# Side-chain requirements of a minibinder against an archaeal DUF3800 protein

The target was a protein from Archaeoglobaceae containing DUF3800, a domain of unknown function. The site was a largely helical surface that combined aromatic and aliphatic side chains with several basic ones.

Target sequence: MIYVFIDESGDLGFKETSSRYYVIASVETKDESKIRDVFKKIRKKLGKKKRDIPEFKFSKTNRKIKLLILSKLSELDLSFSAVVLRKESVYPHLRNKQQILHNYITGFIVEVLPLHCRSKIQVVVDKFLSKESDVENFNRYLEYKIGKVCNNLGIIEPSITISHESSQRRPGLQAADFVAGAIFNRYERNVDDYYNLIKPKIKILKERF

Starting design, a 78-residue minibinder: NPSDEGYGWYRDAAAKALQKGLQEIKDQIEAGDDSPKKIAEYEMVKRMADRAEQARSFDEVDQVLDDHAEEVAALLRQ

Folding the sequences together gives this model.
């Protein structure tokens, strides 16, 4: 079983205070338990009050702990990938359709999935869609893109499942949050510290628009 | 192919979004914002909205979105 955990950083808003970039990041691993162990060990290093947090979030974690998490994740036998969208090119004419933009951008991640492997693939997406029909539409689009890529490559499509899960239950999604945050900080804020720690494990980084 | 049967929601969503954007540009032009750049933006979005309405697959919708992003980027460089 190969797991691909996907999360995002930035927002799909187009207000003056909204981010200029939107990042979709993936963490690919055969062993999520190694990621769980990283967070468990770091949680033990926290003070009594901080140890009881329900999950690690990049945006709610201080700089020293961010650097530690990213360093420890980058020591694991895994890989990262991301797609970075420059929003100003797309959103002005696609207002109120954030799901279609998310589906569109997520389609680019399909090109970096381990489609040549013989293992089953589980794609795990952080749950942000509330309507069952929106989940179904997301899955249908992603399945179409996977099938298209496999057909173009002349390969038999591997067994792929798509699940929408809570990051509180999946350490892999927490790892994807930190990877997305690191890449977002590079593009949005010109902060390289976090990015430099993960760079050796980045398999593919695509910029769009 | 079951995924091909489901493209209608994607086509309709993209077309509706582009038509809403087109109406907003039209309103701006009618309010006096009628520079050559604004008119070029109107014509570009109109072409994209028409193409989206005629799309017959997920790929055709994606191509409209790709082309739209490239043309907007070109306008911004001017």
């Amino acid at each position: 079983m190969i797991y691909v955990f996907i999360d995002e950083s930035g927002d799909l808003g187009f207000k003056e205070t909204s981010s200029r970039y939107y990042v979709i990041a993936s963490v690919e691993t055969k062993d999520e338990s190694k990621i769980r162990d990283v967070f468990k060990k770091i949680r033990k290093k926290l003070g009594k009050k901080k140890r009881d947090i329900p999950e690690f979030k990049f945006s709610k974690t201080n700089r020293k702990i961010k650097l530690l998490i990213l360093s420890k994740l980058s020591e694991l036998d895994l890989s990262f990938s991301a797609v970075v969208l420059r929003k100003e090119s797309v959103y002005p004419h696609l207002r109120n359709k954030q799901q279609i933009l998310h589906n569109y951008i997520t389609g680019f991640i399909v090109e970096v999935l381990p489609l040549h492997c013989r293992s089953k693939i589980q794609v795990v997406v952080d749950k942000f869609l509330s309507k069952e029909s929106d989940v179904e539409n997301f899955n249908r689009y992603l399945e179409y893109k996977i099938g298209k890529v496999c057909n173009n490559l002349g390969i038999i499509e591997p067994s792929i499942t798509i699940s929408h899960e809570s990051s509180q239950r999946r350490p892999g999604l927490q790892a994807a949050d930190f990877v997305a945050g690191a890449i977002f900080n590079r593009y949005e804020r010109n902060v390289d510290d976090y990015y430099n720690l993960i760079k050796p494990k980045i398999k593919i980084l695509k910029e769009r628009f | 192919n079951p995924s091909d049967e489901g493209y209608g929601w994607y086509r309709d969503a993209a077309a509706k979004a582009l038509q809403k954007g087109l109406q907003e540009i039209k309103d701006q032009i009618e309010a006096g914002d009628d520079s050559p750049k604004k008119i070029a933006e109107y014509e570009m979005v109109k072409r994209m909205a028409d193409r989206a309405e005629q799309a017959r697959s997920f790929d055709e919708v994606d191509q409209v979105l790709d082309d739209h992003a490239e043309e907007v980027a070109a306008l911004l460089r001017q």

Nothing was assayed, and all structures and effects on binding are model predictions. Each trial was compared with the parent, the best design up to that point.

## Trial 1

W9F + F58N + A69D was predicted to bind more weakly than the starting design and was discarded. In the binder, Trp9 of helix 1 had touched target Asn137, while in helix 3 Phe58 lay against target Tyr141 and Tyr144, and Ala69 against Phe209. The variant could not be placed reliably. A carboxylate beside a phenyl ring may have been costly, although the smaller side chains at 9 and 58 could also have contributed.

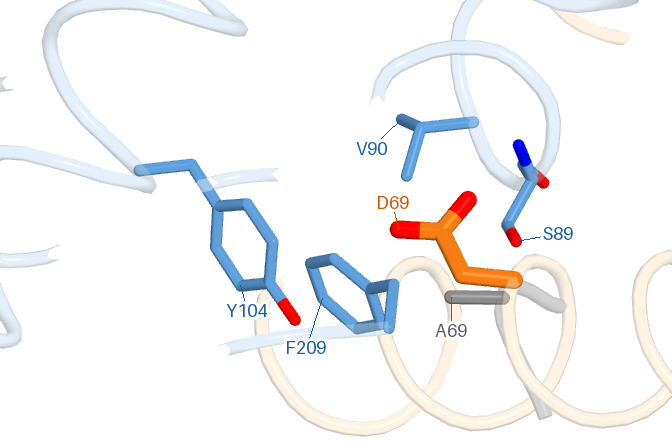
A69D, overlaid on the parent's pose, near target Tyr104 and Phe209, with the old side chain gray, the new one orange and target residues blue. Here and below, any dashes link polar atoms that lie close in one sampled model; only those that persist from model to model count as bonds in the text.

## Trial 2

A17F + E24Q + D62W scored below the parent and was dropped. Binder Asp62 had formed a hydrogen bond to target Tyr141 and a salt bridge with Lys145, a charge pairing that tryptophan cannot reproduce. Phenylalanine may also have crowded target Leu94 and Lys97, where Ala17 had fitted. Binder Glu24 had only grazed target Arg95. No dependable pose emerged to test these explanations.

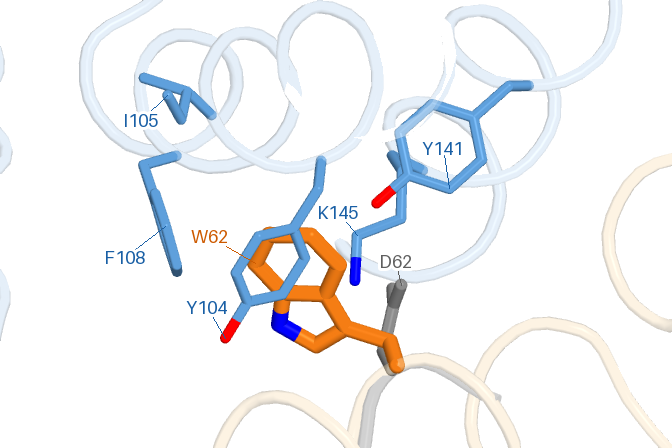
D62W, overlaid on the parent's pose, among target Tyr104, Tyr141 and Lys145.

## Trial 3

K16R + V45L + L65A was predicted to diminish binding and was not kept. Binder Leu65 had rested on target Leu94 and Tyr104, so truncation plausibly left a hydrophobic gap. The other changes were conservative, at Val45 against target His93 and at Lys16 on the fringe near target Lys97. The variant's placement was uncertain.

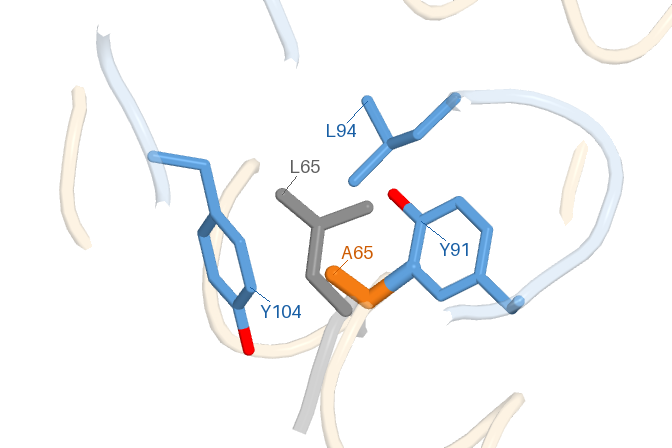
L65A beside target Tyr91, Leu94 and Tyr104.

## Trial 4

S3F + F58S left predicted binding about the same, and the parent stayed. Binder position 3, in a loop, went from brushing target Arg140 and Tyr144 to making no consistent contact. Ser58 retained target Tyr141 but lost Tyr144. The pose shifted, and new contacts, including a hydrogen bond from binder Glu41 to target Tyr91, may have compensated.

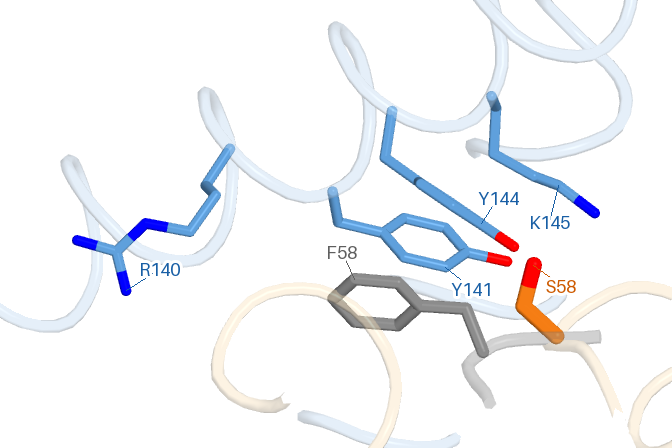
F58S beside target Arg140, Tyr141 and Tyr144.

## Trial 5

With K20L + E41S, predicted binding was weaker, and neither change was retained. Binder Glu41, in helix 2, had hydrogen-bonded to target His93, whereas Lys20 had scarcely reached target Asn96. Serine was perhaps too short for a polar contact across this gap, but the model gave no trustworthy pose.

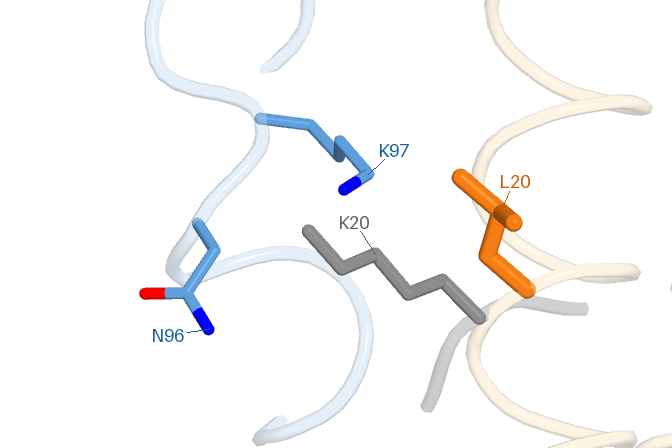
K20L near target Asn96 and Lys97.

## Trial 6

E41Q + A69M + V72Y was predicted to bind more tightly, and the variant became the parent. Binder Met69 kept alanine's contact with target Phe209 and added Val90 and Tyr104. Binder Tyr72 spread over target Ser89, Val90, Tyr91 and Pro92, where valine had met only Ser89. Binder Gln41 gave up the hydrogen bond to target His93 and lay just within reach of Tyr91. The larger helix 3 side chains probably buried more surface, though no change was tested alone.

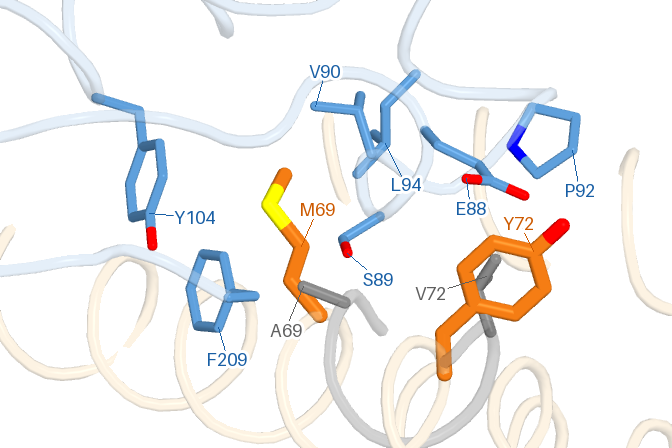
A69M and V72Y with target Ser89, Val90, Pro92, Tyr104 and Phe209.

## Trial 7

A13L + A73F was expected to reduce affinity and was set aside. The binder's alanines had sat against target Ile100 and Phe209, respectively. Close packing may have left no room for larger groups, though the variant lacked a reliable pose.

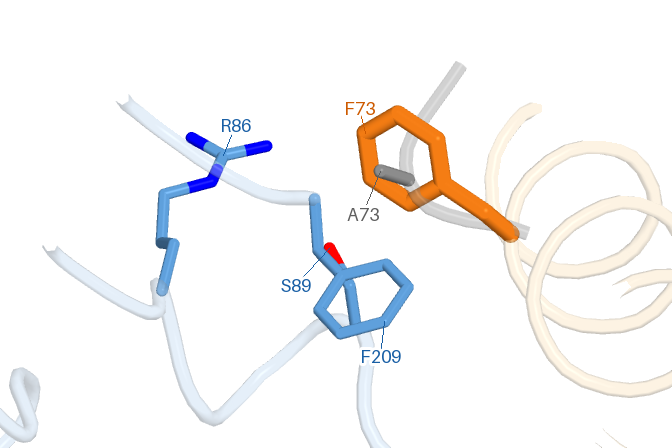
A73F near target Arg86, Ser89 and Phe209.

## Trial 8

P2L + Q41E + L65Q scored far below the parent and was rejected, with no convincing placement. Binder Pro2 had touched target Arg140, and Q41E restored the starting residue. Glutamine at 65 put a polar amide where leucine had met target Leu94 and Tyr104. Together with trial 3, this suggested a need for hydrophobic bulk there.

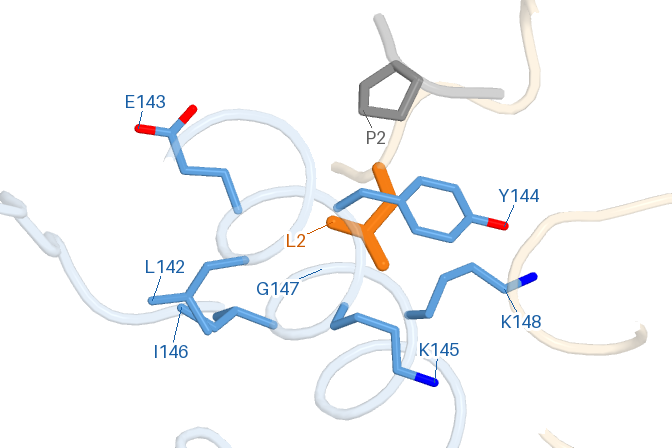
P2L, overlaid on the parent's pose, near target Glu143, Tyr144 and Lys148.

## Trial 9

A13S + F58E scored level with the parent and was not adopted. Binder Ser13, still small, kept its contact with target Ile100. Binder Glu58 lay against target Tyr141 and Tyr144, as phenylalanine had, and added a salt bridge with Arg140. An aromatic ring thus seemed dispensable at 58.

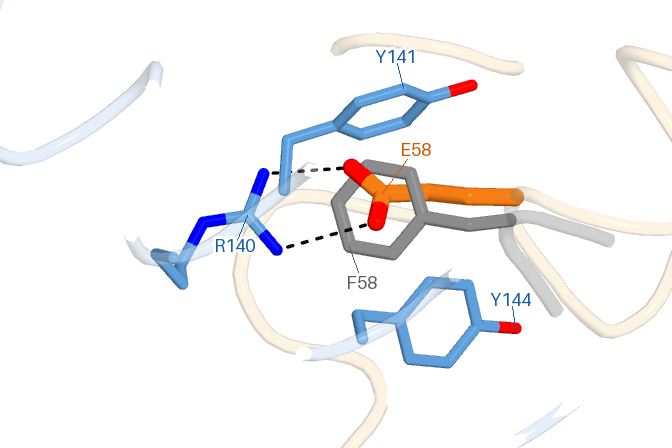
F58E with target Arg140, Tyr141 and Tyr144.

## Trial 10

F58K + D62E was predicted to bind far more weakly and was discarded. Binder Lys58 would bring positive charge near target Arg140 and Lys145. Glu62 kept aspartate's charge, but its extra methylene may have upset the bonds to target Tyr141 and Lys145. Without a credible pose, neither explanation could be confirmed.

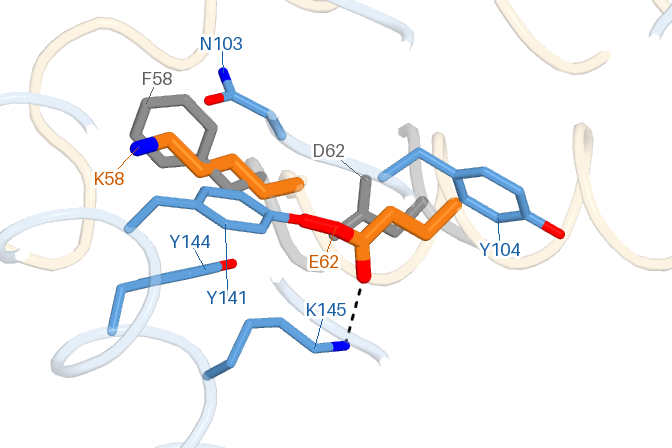
D62E and F58K among target Tyr104, Tyr141, Tyr144 and Lys145.

## Trial 11

Predicted binding was much weaker for Y10M + E24T + D66I, which was dropped. Binder Tyr10 had lain against target Ile100 and Asn103, and Glu24 had by now acquired a hydrogen bond to target His93. Binder Asp66 had hydrogen-bonded to target Tyr104 and paired with Arg208, neither possible for an isoleucine side chain. Losing these interactions together may explain why no clear pose remained.

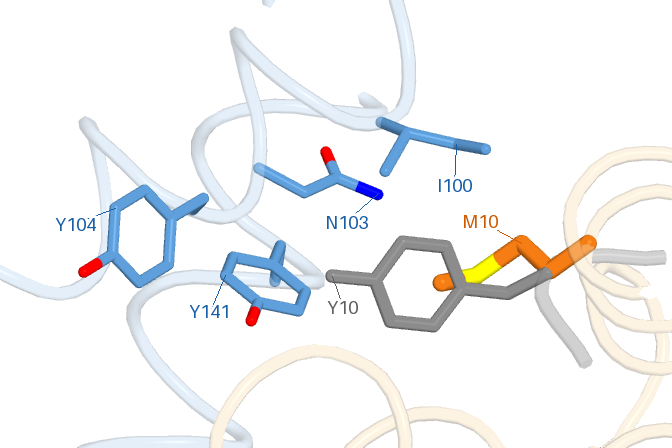
Y10M near target Ile100, Asn103 and Tyr141.

## Trial 12

I25V + H68T was expected to enhance affinity greatly, and both changes were carried forward. Binder Val25 still only skimmed target Tyr91, and Thr68, in helix 3, touched that ring as histidine had. The gains lay in binder helix 2, where Gln41 now hydrogen-bonded to target Tyr91 and Met44 met it too. The smaller side chains may have let the ring settle between the helices, outweighing the lost bond from binder Glu24 to target His93.

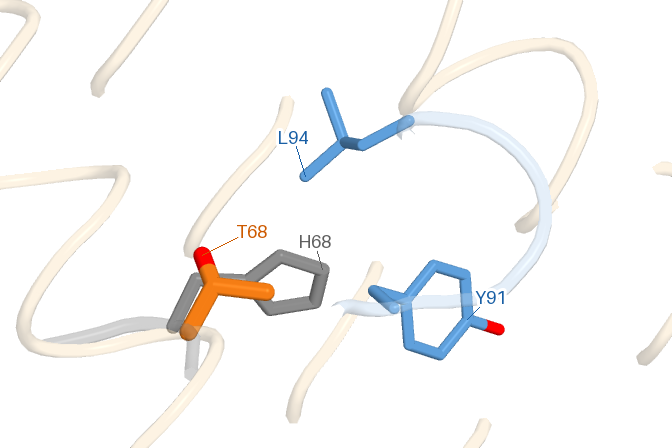
H68T beside target Tyr91 and Leu94.

## Trial 13

D4N + L18K + L76I was predicted to diminish binding sharply and was not kept. Binder Asp4 had hydrogen-bonded to target Tyr144 and paired with Lys148, whereas neutral Asn4 made no lasting contact. Lys18 put a charge beside target Tyr91, where leucine had also brushed Leu94, and binder Gln41 lost its hold on Tyr91. These losses probably outweighed Ile76 adding target Ser89 to leucine's contact with Glu88.

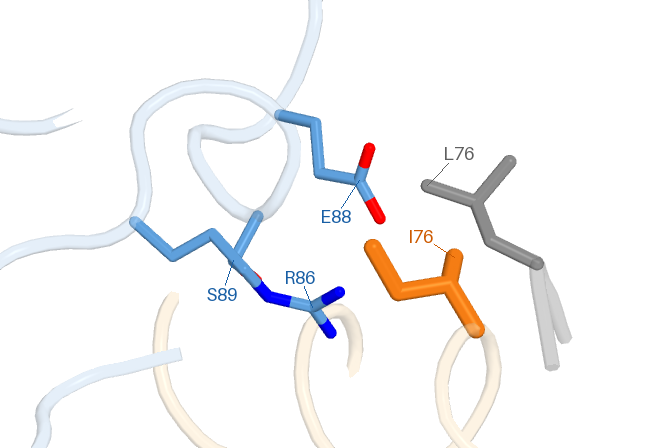
L76I near target Arg86, Glu88 and Ser89.

## Trial 14

G8K + A13G + Q28E was predicted to boost binding and supplied the new parent. Binder positions 8 and 28 made no regular target contact before or after, and Gly13 only grazed target Lys97 and Ile100, loosening alanine's contact with the latter. Nearby, binder Trp9 gained target Asn137, Tyr10 exchanged Asn103 for Tyr141, and Ala17 reached His93. Removing the methyl group may have let helix 1 reseat, but the cause was not isolated.

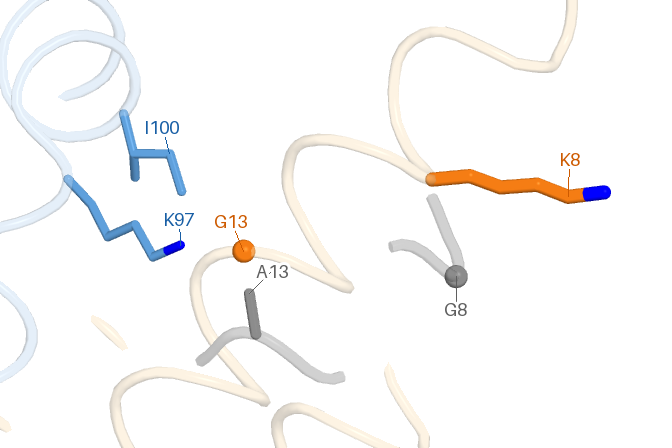
A13G and G8K, with target Lys97 and Ile100.

## Trial 15

A14K + E24D scored far below the parent and was rejected, its pose unresolved. Binder Ala14 had lightly touched target Leu94 and Ile100, an unfavorable setting for a long, charged side chain. Aspartate at 24 may also have been too short to keep glutamate's hydrogen bond to target His93, which the parent had regained.

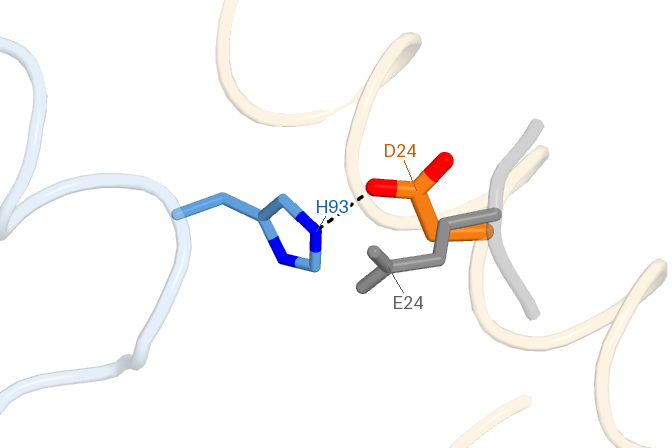
E24D beside target His93.

## Trial 16

A14G + F58M + A73F was expected to reduce affinity substantially and was discarded. The model could not position it with confidence. Binder Phe58 had contacted target Arg140, Tyr141 and Tyr144, but replacements there had been tolerated in trials 4 and 9. Gly14 may have destabilized helix 1 beside target Leu94 and Ile100, or Phe73 may have crowded target Ser89 and Phe209, consistent with trial 7.

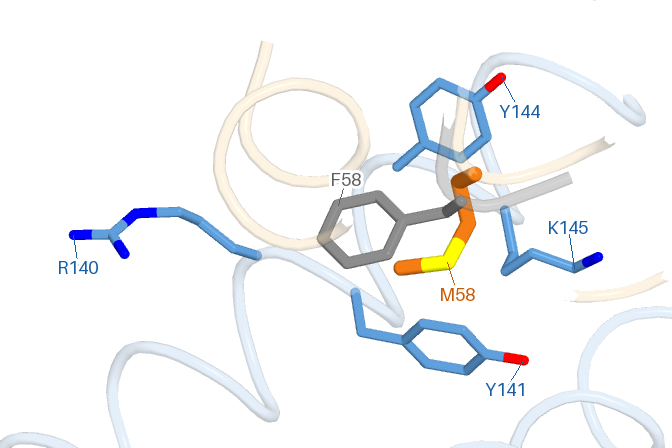
F58M, overlaid on the parent's pose, with target Arg140, Tyr141 and Tyr144.

## What the predictions favored

The best design came from trial 14 and combined G8K + A13G + I25V + Q28E + E41Q + H68T + A69M + V72Y. It was predicted to bind far more tightly than the starting design, with a confidently modelled interface.

Final sequence: NPSDEGYKWYRDGAAKALQKGLQEVKDEIEAGDDSPKKIAQYEMVKRMADRAEQARSFDEVDQVLDDTMEEYAALLRQ

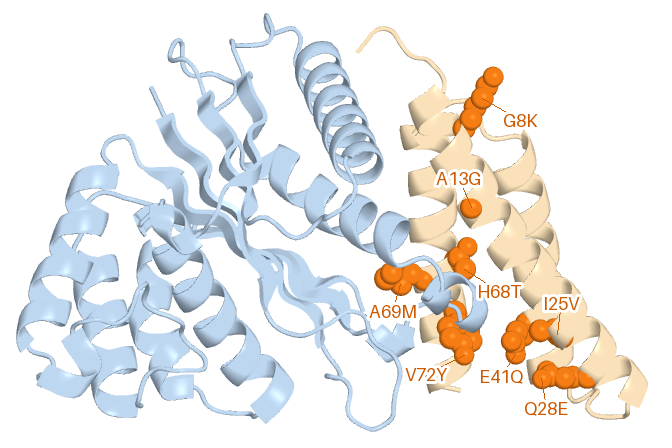
The final complex, with the target pale blue, the binder pale orange and side chains that differ from the start as orange spheres.

Because changes were always combined, preferences at single positions remained inferences. The predictions favored enclosing target Tyr91 with binder Gln41, Met44, Val45, a compact Thr68 and an aromatic Tyr72. Hydrophobic side chains suited the neighboring surface, with binder Leu65 on target Leu94 and Tyr104, and Met69 reaching Leu85 and Tyr104. Binder Trp9 and Tyr10 covered target Ile100.

Carboxylates supplied the polar anchors: binder Asp62 for target Tyr141 and Lys145, Asp66 for Tyr104 and Arg208, Asp59 for Lys145 and Lys148, and Glu24 for His93. Binder position 58 tolerated serine or glutamate.

The predictions argued against bulk at binder positions 13, 14, 17 and 73, charge at 18 or 69, lysine at 58, a small or polar residue at 65, and replacing the acids at 4, 24, 62 or 66.